# Trial notes: a minibinder against a DUF2577 family protein

## The target and its site

The target is a DUF2577 family protein from Eubacteriales, a family named for a domain of unknown function; the sequence here may be one domain of it.

Target sequence: MTSGGNGAGSPESVKQLIQQMMSSPDGAVIEAKVIGVGPLKVQATNDAKLILNAASLVVPRHLTDYTTTATFTLGKGSINAVTEGDGRHNHTGGTHGGHVGGDGSHEHGPDGEHNHHLVTYTLTGGTITVFNALRVGDVVYLLPYNGGKQYYILDRRG

The site is mostly a face of β-strands. Target residues Tyr66 to Leu74 and Tyr121 to Phe131 supply much of it, with greasy side chains such as Phe72, Leu123, Ile128 and Phe131 set among many threonines. Loops add Ile79, Val119, Thr120, Asn132 and Arg135.

The binder is an 87-residue minibinder. Its strands 4, 6 and 7 pair with target strands through backbone hydrogen bonds, while its helices add side-chain contacts.

Starting sequence: SPDFKKALVGAEVELIVDGKPYKFKDLGLVLTADNDKRKLIIEIVKDNKEFEDILASVYKDKAPISIRITKKNGNTMIGPLTLTLNN

A model of the two together, with the target as the first chain:
Amino acid sequence: MTSGGNGAGSPESVKQLIQQMMSSPDGAVIEAKVIGVGPLKVQATNDAKLILNAASLVVPRHLTDYTTTATFTLGKGSINAVTEGDGRHNHTGGTHGGHVGGDGSHEHGPDGEHNHHLVTYTLTGGTITVFNALRVGDVVYLLPYNGGKQYYILDRRG
Amino acid sequence: SPDFKKALVGAEVELIVDGKPYKFKDLGLVLTADNDKRKLIIEIVKDNKEFEDILASVYKDKAPISIRITKKNGNTMIGPLTLTLNN
Repeated sequence: MTSGGNGAGSPESVKQLIQQMMSSPDGAVIEAKVIGVGPLKVQATNDAKLILNAASLVVPRHLTDYTTTATFTLGKGSINAVTEGDGRHNHTGGTHGGHVGGDGSHEHGPDGEHNHHLVTYTLTGGTITVFNALRVGDVVYLLPYNGGKQYYILDRRG
Repeated sequence: SPDFKKALVGAEVELIVDGKPYKFKDLGLVLTADNDKRKLIIEIVKDNKEFEDILASVYKDKAPISIRITKKNGNTMIGPLTLTLNN
């Protein structure tokens, strides 16, 4: 039996665990259907009289709506944007020696300024909100404990 | 800690700009994850003028921007994000 429970959360790992537990002499894992939320209520698939309300259920965090944080990065990329500048340079009375870029209708630049100015953006921040709460119609697997008074929800069927 | 890579498998990823969704694939974008560093990365896999225009407009108008990851069982929202122009 893998004790890590960290098989990247793959469905095969969870499925294997459930199958192993179901082959136990105790037969502890129960399949159930979510029949209500707010409050949570489930009904065992093979026993319609077994209806469990929120007080009898333990919901793991990953089957709820929860918030978390992460570092967020825009990967390397540049966005080519043309700065439509007034690179045009008009000089009245200036010299035409080419060095000044004469002002007498001589233009210095918007044509050269049609080359794109590379603009880099950074995206940062953010709260990660995961909306993964159980919904009516979901099928879940339950593990009874505390003498059958409480049931831990292992996961939802994928 | 969250498994960001798992969250992305089979997911539809959208950029939400001022409430309007844009599919990452239509913008030349892919969202990837590094679980060990708790990092999410937007990769630009193809130049896309619409994405460039969106970023310029978001910056100019300070429009709200976020990311939505949608799967069969639920979705994940990342935001609000802050867009900063690097000089």

All structures and binding effects here are computed estimates, and only experiments could confirm them. Each trial is compared with the parent sequence, the best design so far.

## Strands 4 and 6 on the target's sheet

Trial 1 combines the mutations I42V and M77L. Binder Ile42 packs on target Phe72 and Leu74, and Met77 packs on target Phe131; both also pair through their backbones. Predicted binding is unchanged, and the parent sequence stays. Val42 and Leu77 keep the same contacts, probably because each swap replaces one greasy side chain with another of similar size.

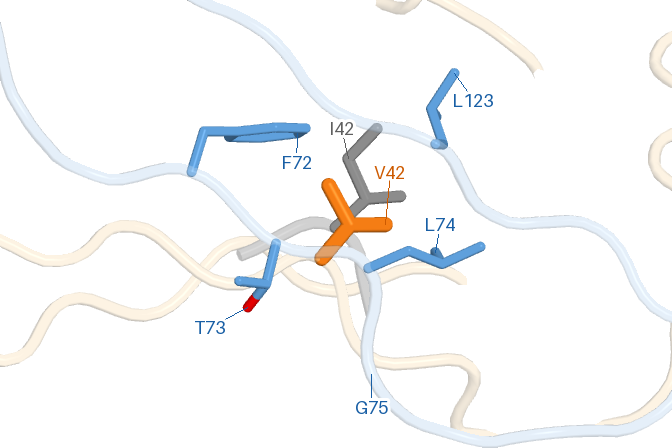
Close-up of I42V, with the old side chain gray, the new one orange and target residues including Phe72 and Leu74 blue. The close-ups each come from a single predicted structure, whose polar contacts are dashed; only those that persist from model to model count as bonds in the text.

Trial 2 combines L40S, I65W and N75V. Leu40 packs on target Phe72, Asn75 packs on and pairs with target Phe131, and Ile65 has no steady target contact. The trio is predicted to destabilize the complex, so the parent sequence stays. The model gives no reliable placement for the new residues. Small, polar Ser40 would offer Phe72 little greasy surface, which may be part of the loss.

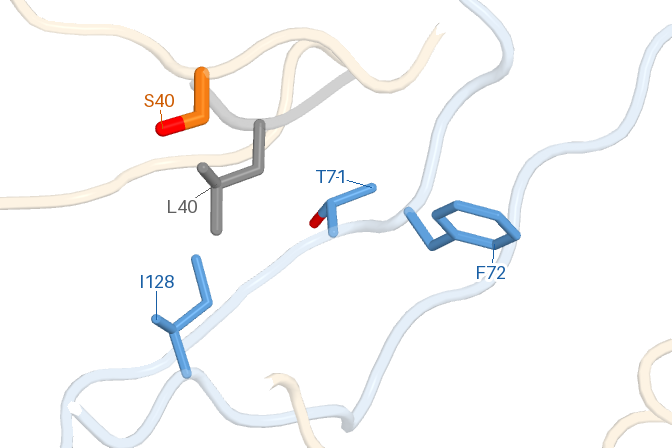
Close-up of L40S near target residues Thr71, Phe72 and Ile128.

## The helices and the C-terminal end

Trial 3 combines E52S, Y59F and N86D. Glu52, on helix 2, packs on target Ile79; Tyr59 has no steady contact; Asn86 touches target Thr120 and Tyr121 and hydrogen-bonds to Thr122. Predicted affinity is neither higher nor lower, and the parent sequence is kept. Ser52 loses Ile79, and Asp86 keeps only its Thr120 contacts. The lost contacts seem to count for little in this prediction.

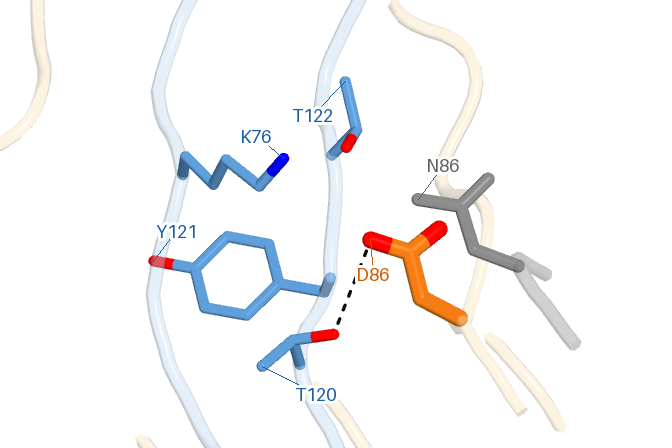
Close-up of N86D near target residues Thr120, Tyr121 and Thr122.

Trial 4 combines D3Y, F4I and E43H. Phe4, on helix 1, packs on target Ala70 and Ile128; Asp3 has no steady contact, and Glu43 only grazes target Gly75. Predicted binding is reduced, and none of the three is carried forward. No trustworthy pose emerges. Ile4 is smaller than Phe and lacks its aromatic ring, so it may cover Ala70 and Ile128 less well.

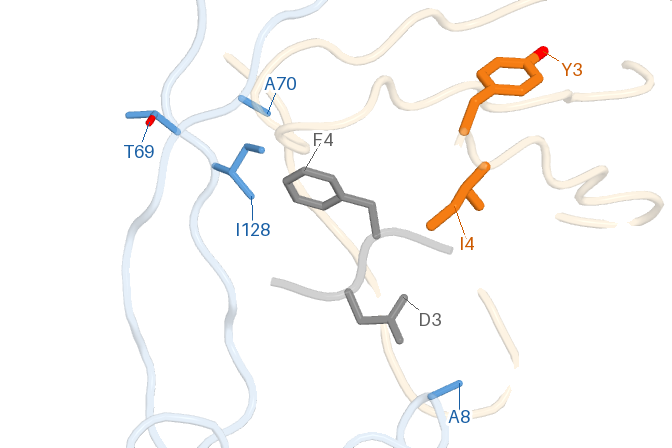
Close-up of F4I and D3Y, the variant laid onto the earlier design's pose, near target residues Ala70 and Ile128.

Trial 5 combines I42E, L85Y and N86L. Ile42 sits against target Phe72 and Leu74, Leu85 against target Val119, and Asn86 against Thr120, Tyr121 and Thr122. The complex is predicted to be destabilized, so the parent sequence remains. The new contacts cannot be placed with confidence. A charged Glu42 beside Phe72 and Leu74 is a plausible contributor, though the three mutations cannot be separated.

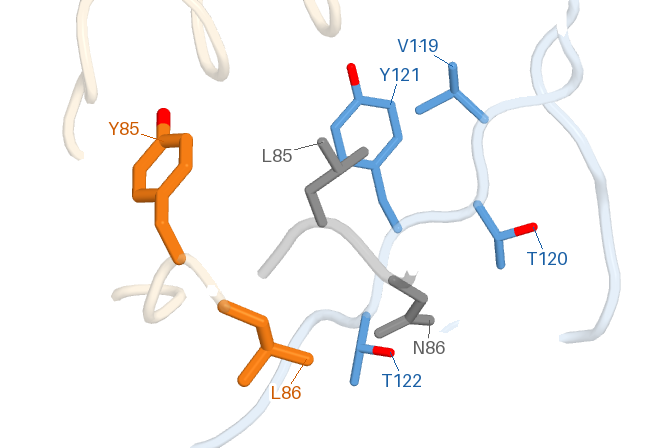
Close-up of L85Y and N86L, the variant laid onto the earlier design's pose, near target residues Val119 to Thr122.

## The edges of the sheet

Trial 6 combines G79R and L83M. Gly79 pairs with target Thr127 through its backbone, and Leu83 packs on target Tyr121 and Leu123. Predicted affinity is far lower, and the parent sequence stands. The model finds no dependable arrangement for either new residue. Arg79 puts a long, charged side chain where there was none, and may not fit.

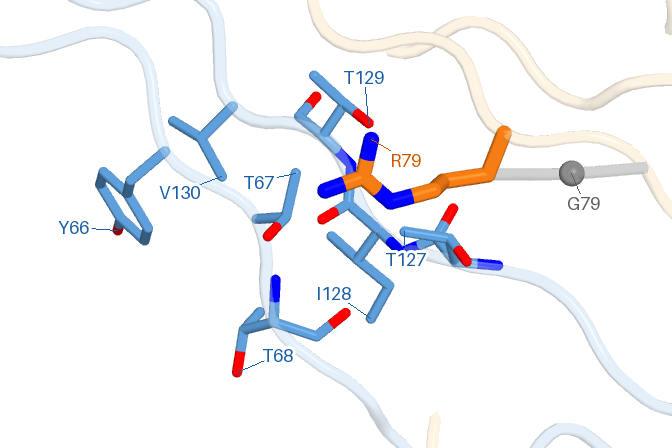
Close-up of G79R, the variant laid onto the earlier design's pose, near target residues including Thr127 and Ile128.

Trial 7 combines F4L and R38D. Phe4 again covers target Ala70 and Ile128, while the Arg38 side chain hydrogen-bonds to target Thr68 and to the backbone of Thr69. Predicted binding is reduced, and both mutations are dropped. The resulting pose is too uncertain to read. Asp38 is shorter than Arg and oppositely charged, so it may not replace those hydrogen bonds.

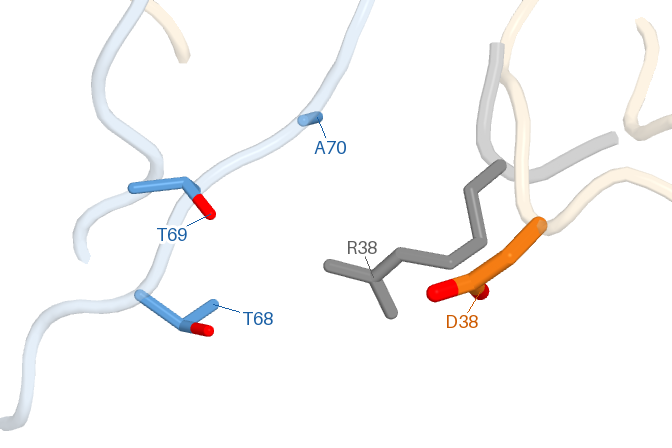
Close-up of R38D near target residues Thr68, Thr69 and Ala70.

Trial 8 combines L83F and L85I, both on strand 7. Leu83 packs on target Tyr121 and Leu123, and Leu85 packs on target Val119. The pair is predicted to destabilize the complex, leaving the parent sequence in place. The variant's contacts remain unresolved. Both new residues are still greasy, so the old contacts alone do not explain the loss.

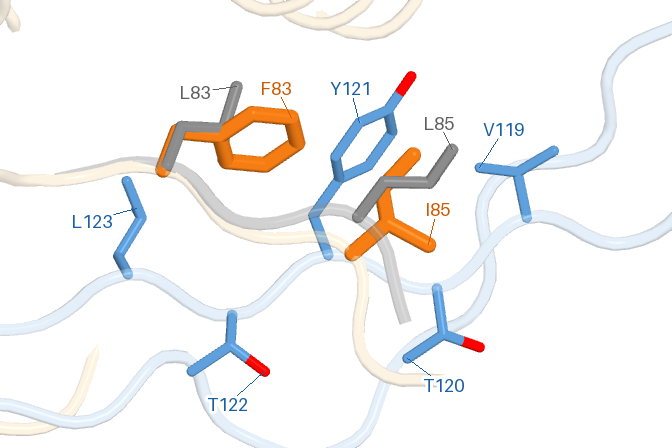
Close-up of L85I and L83F, the variant laid onto the earlier design's pose, near target residues Val119, Tyr121 and Leu123.

Trial 9 combines T84E and L85K. Thr84 pairs with target Thr122 through its backbone, and Leu85 packs on target Val119. The pair is predicted to stabilize the complex, and both mutations enter the parent sequence. Glu84 keeps the pairing and adds target Thr124; Lys85 covers Tyr121 as well as Val119, perhaps thanks to its longer chain. The pose also shifts: Phe4 loses Ala70 and Ile128, and Arg38 comes close to target Arg61, a like charge. The gain therefore cannot be pinned to one residue.

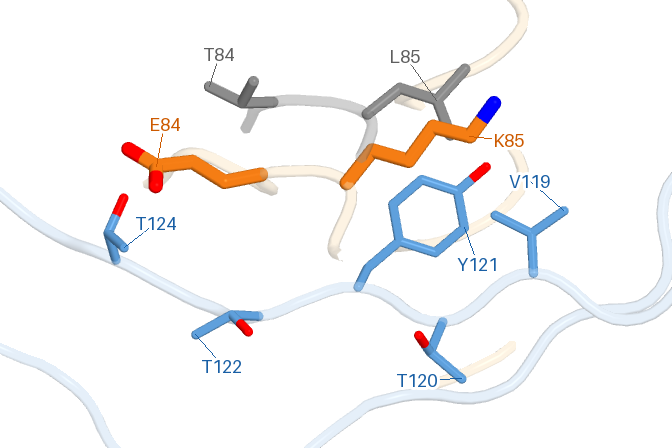
Close-up of L85K and T84E near target residues Val119, Tyr121, Thr122 and Thr124.

## Strands 4, 6 and 7 in the shifted pose

Trial 10 combines L40I and T76N. In the new pose Leu40 packs on target Thr68 and Ala70, and Thr76 pairs with target Phe131 through its backbone. Predicted affinity drops sharply, and the parent sequence is unchanged. No clear pose is available. Ile and Leu are both greasy and similar in size, so the contacts do not account for so large a loss.

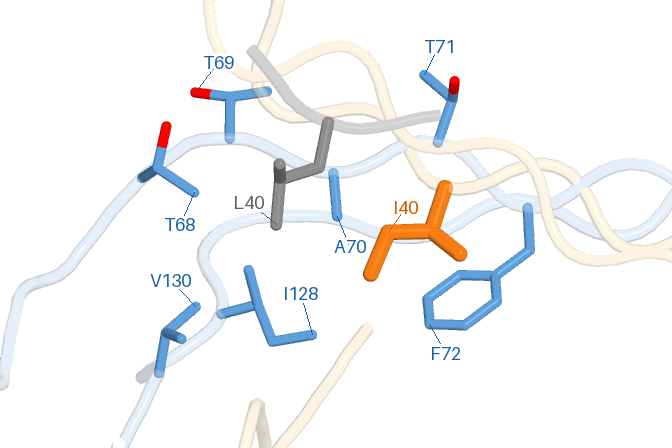
Close-up of L40I, the variant laid onto the earlier design's pose, near target residues including Thr68, Ala70 and Ile128.

Trial 11 combines I78Q and E84L. Ile78 pairs with target Thr129, and Glu84 pairs with target Thr122 and packs on Thr124. Predicted binding stays level, and the parent sequence keeps Ile78 and Glu84. Both new residues retain the backbone pairing, and Gln78 also packs on target Phe131. Backbone bonds do not depend directly on the side chain, which may be why these swaps are tolerated.

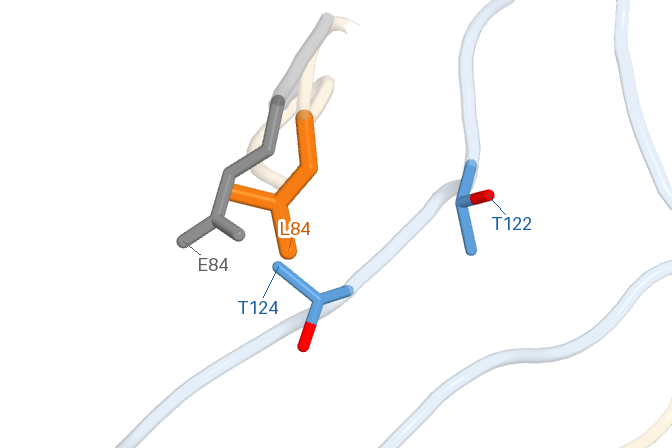
Close-up of E84L near target residues Thr122 and Thr124.

Trial 12 combines K39E, L40I and G79D. Leu40 packs on target Thr68 and Ala70; Lys39 and Gly79 make only slight contact, with Thr68, Thr69 and Thr71 and with Thr127 and Ile128. The complex is predicted to be strongly destabilized, and all three mutations are discarded. The model cannot settle the new interface. As with Arg79, a charged side chain replaces glycine at position 79, which may contribute.

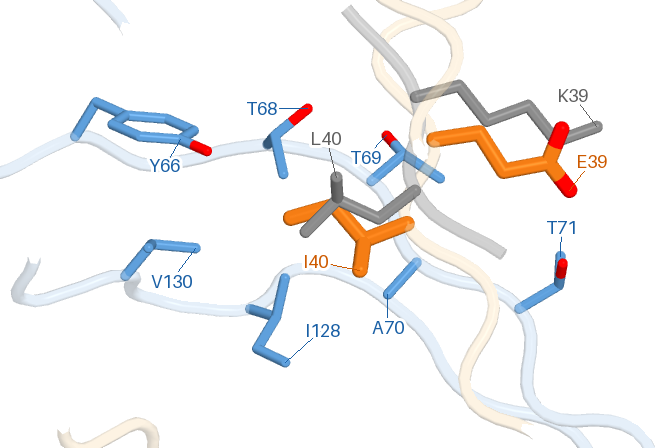
Close-up of L40I and K39E, the variant laid onto the earlier design's pose, near target residues including Thr68, Thr69 and Ala70.

Trial 13 combines L40F and I78V. Leu40 packs on target Thr68 and Ala70, and Ile78 pairs with target Thr129. Predicted affinity is higher, and both mutations join the parent sequence. Phe40 now packs on target Ala70, Phe72 and Ile128, and Val78 adds Phe131. The pose shifts again: Phe4 regains Ala70, the Arg38 side chain regains its bonds to Thr68 and the Thr69 backbone, and Arg38 is no longer close to Arg61. The larger, aromatic Phe40 probably suits this greasy patch, but Val78 and the shift may share in the gain.

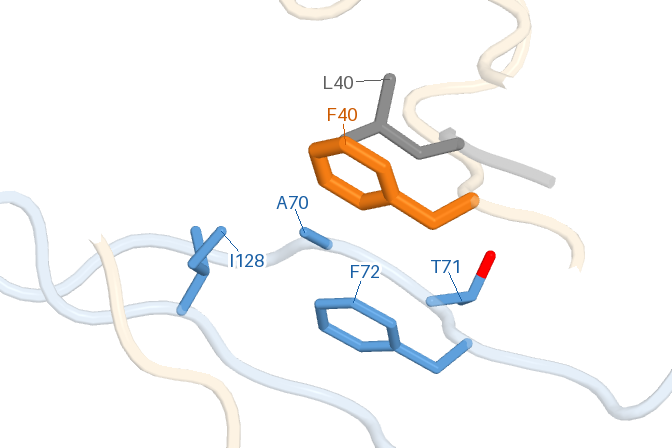
Close-up of L40F, the old binder laid onto the new pose, near target residues Ala70, Phe72 and Ile128.

Trial 14 combines I41T, N75Q and E84T, the last restoring the starting residue. Ile41 just brushes target Thr73 and Gly75, Asn75 hydrogen-bonds to target Asn132 and Arg135, and Glu84 pairs with Thr122. Predicted binding is improved, and all three mutations are carried forward. Gln75 packs on Asn132 and Arg135, and its side chain hydrogen-bonds to the backbone of Ala133; its extra length may help. Thr41 and Thr84 keep the earlier contacts, and Phe51 gains target Ile79. No single mutation can be credited.

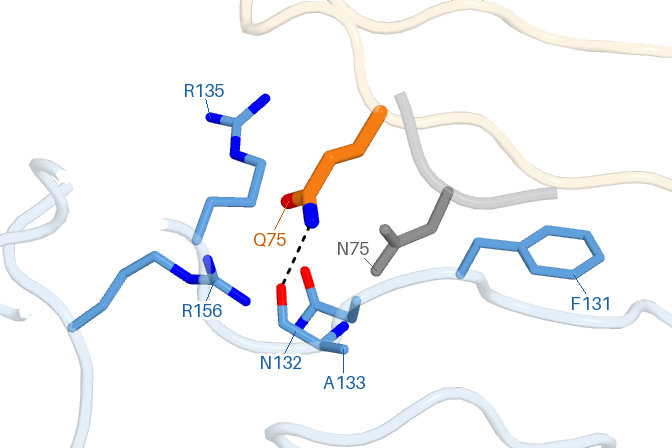
Close-up of N75Q near target residues Asn132, Ala133 and Arg135.

## The loop before strand 7 and the last residue

Trial 15 combines L81R and N87Y. Leu81 packs on target Phe72 and Leu123, while Asn87 has no steady target contact. Predicted affinity is much lower, and the parent sequence is retained. No convincing pose is found. Arg81 would place a charge beside two greasy target residues, a likely but unisolated cause.

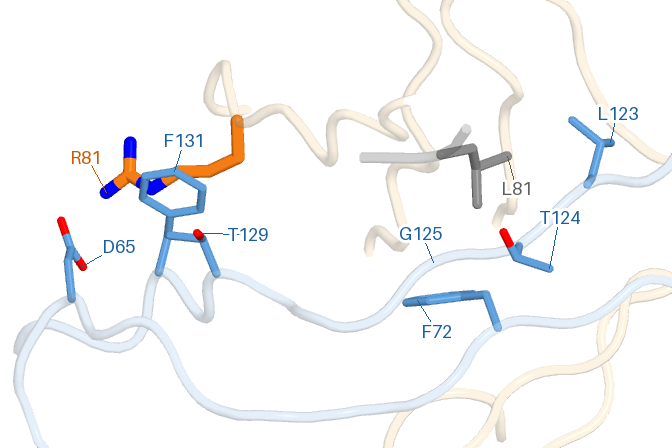
Close-up of L81R, the variant laid onto the earlier design's pose, near target residues Phe72 and Leu123.

## The final design

The best design is the parent sequence set in trial 14. It differs from the start by L40F, I41T, N75Q, I78V and L85K, and its predicted binding is far better than the start's.

Final sequence: SPDFKKALVGAEVELIVDGKPYKFKDLGLVLTADNDKRKFTIEIVKDNKEFEDILASVYKDKAPISIRITKKNGQTMVGPLTLTKNN

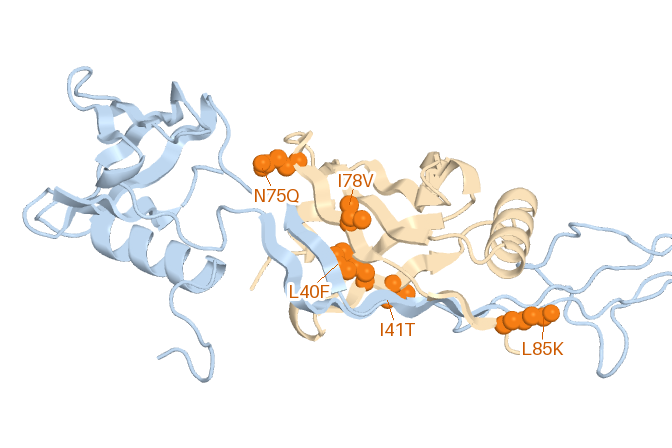
The whole final complex, with the target pale blue, the binder pale orange and the side chains that differ from the start as orange spheres.

## What this target wants from a binder

Every trial changes at least two residues, so these lessons are what the predictions favor, not isolated effects.

The greasy center of the site, around target Ala70, Phe72, Leu123 and Ile128, favors large hydrophobic side chains. Phe is the best choice seen at binder position 40, where Ser and Ile appear only in losing combinations. Phe4, Leu81 and Leu83 are also best kept: every replacement tried there, even a greasy one, falls in a losing trial. Position 42 accepts Ile or Val, but Glu appears in a loss.

The rim favors polar or charged side chains with reach. Lys85 covers target Val119 and Tyr121, Gln75 meets Asn132, Ala133 and Arg135, and Arg38 holds Thr68 and Thr69.

Some strand positions seem to matter mainly for backbone pairing. Position 84 accepts Thr, Glu or Leu, and position 78 accepts Ile, Val or Gln, without a predicted loss.

The main things to avoid are charges facing the greasy center and any side chain at Gly79, where both Arg and Asp appear in large predicted losses.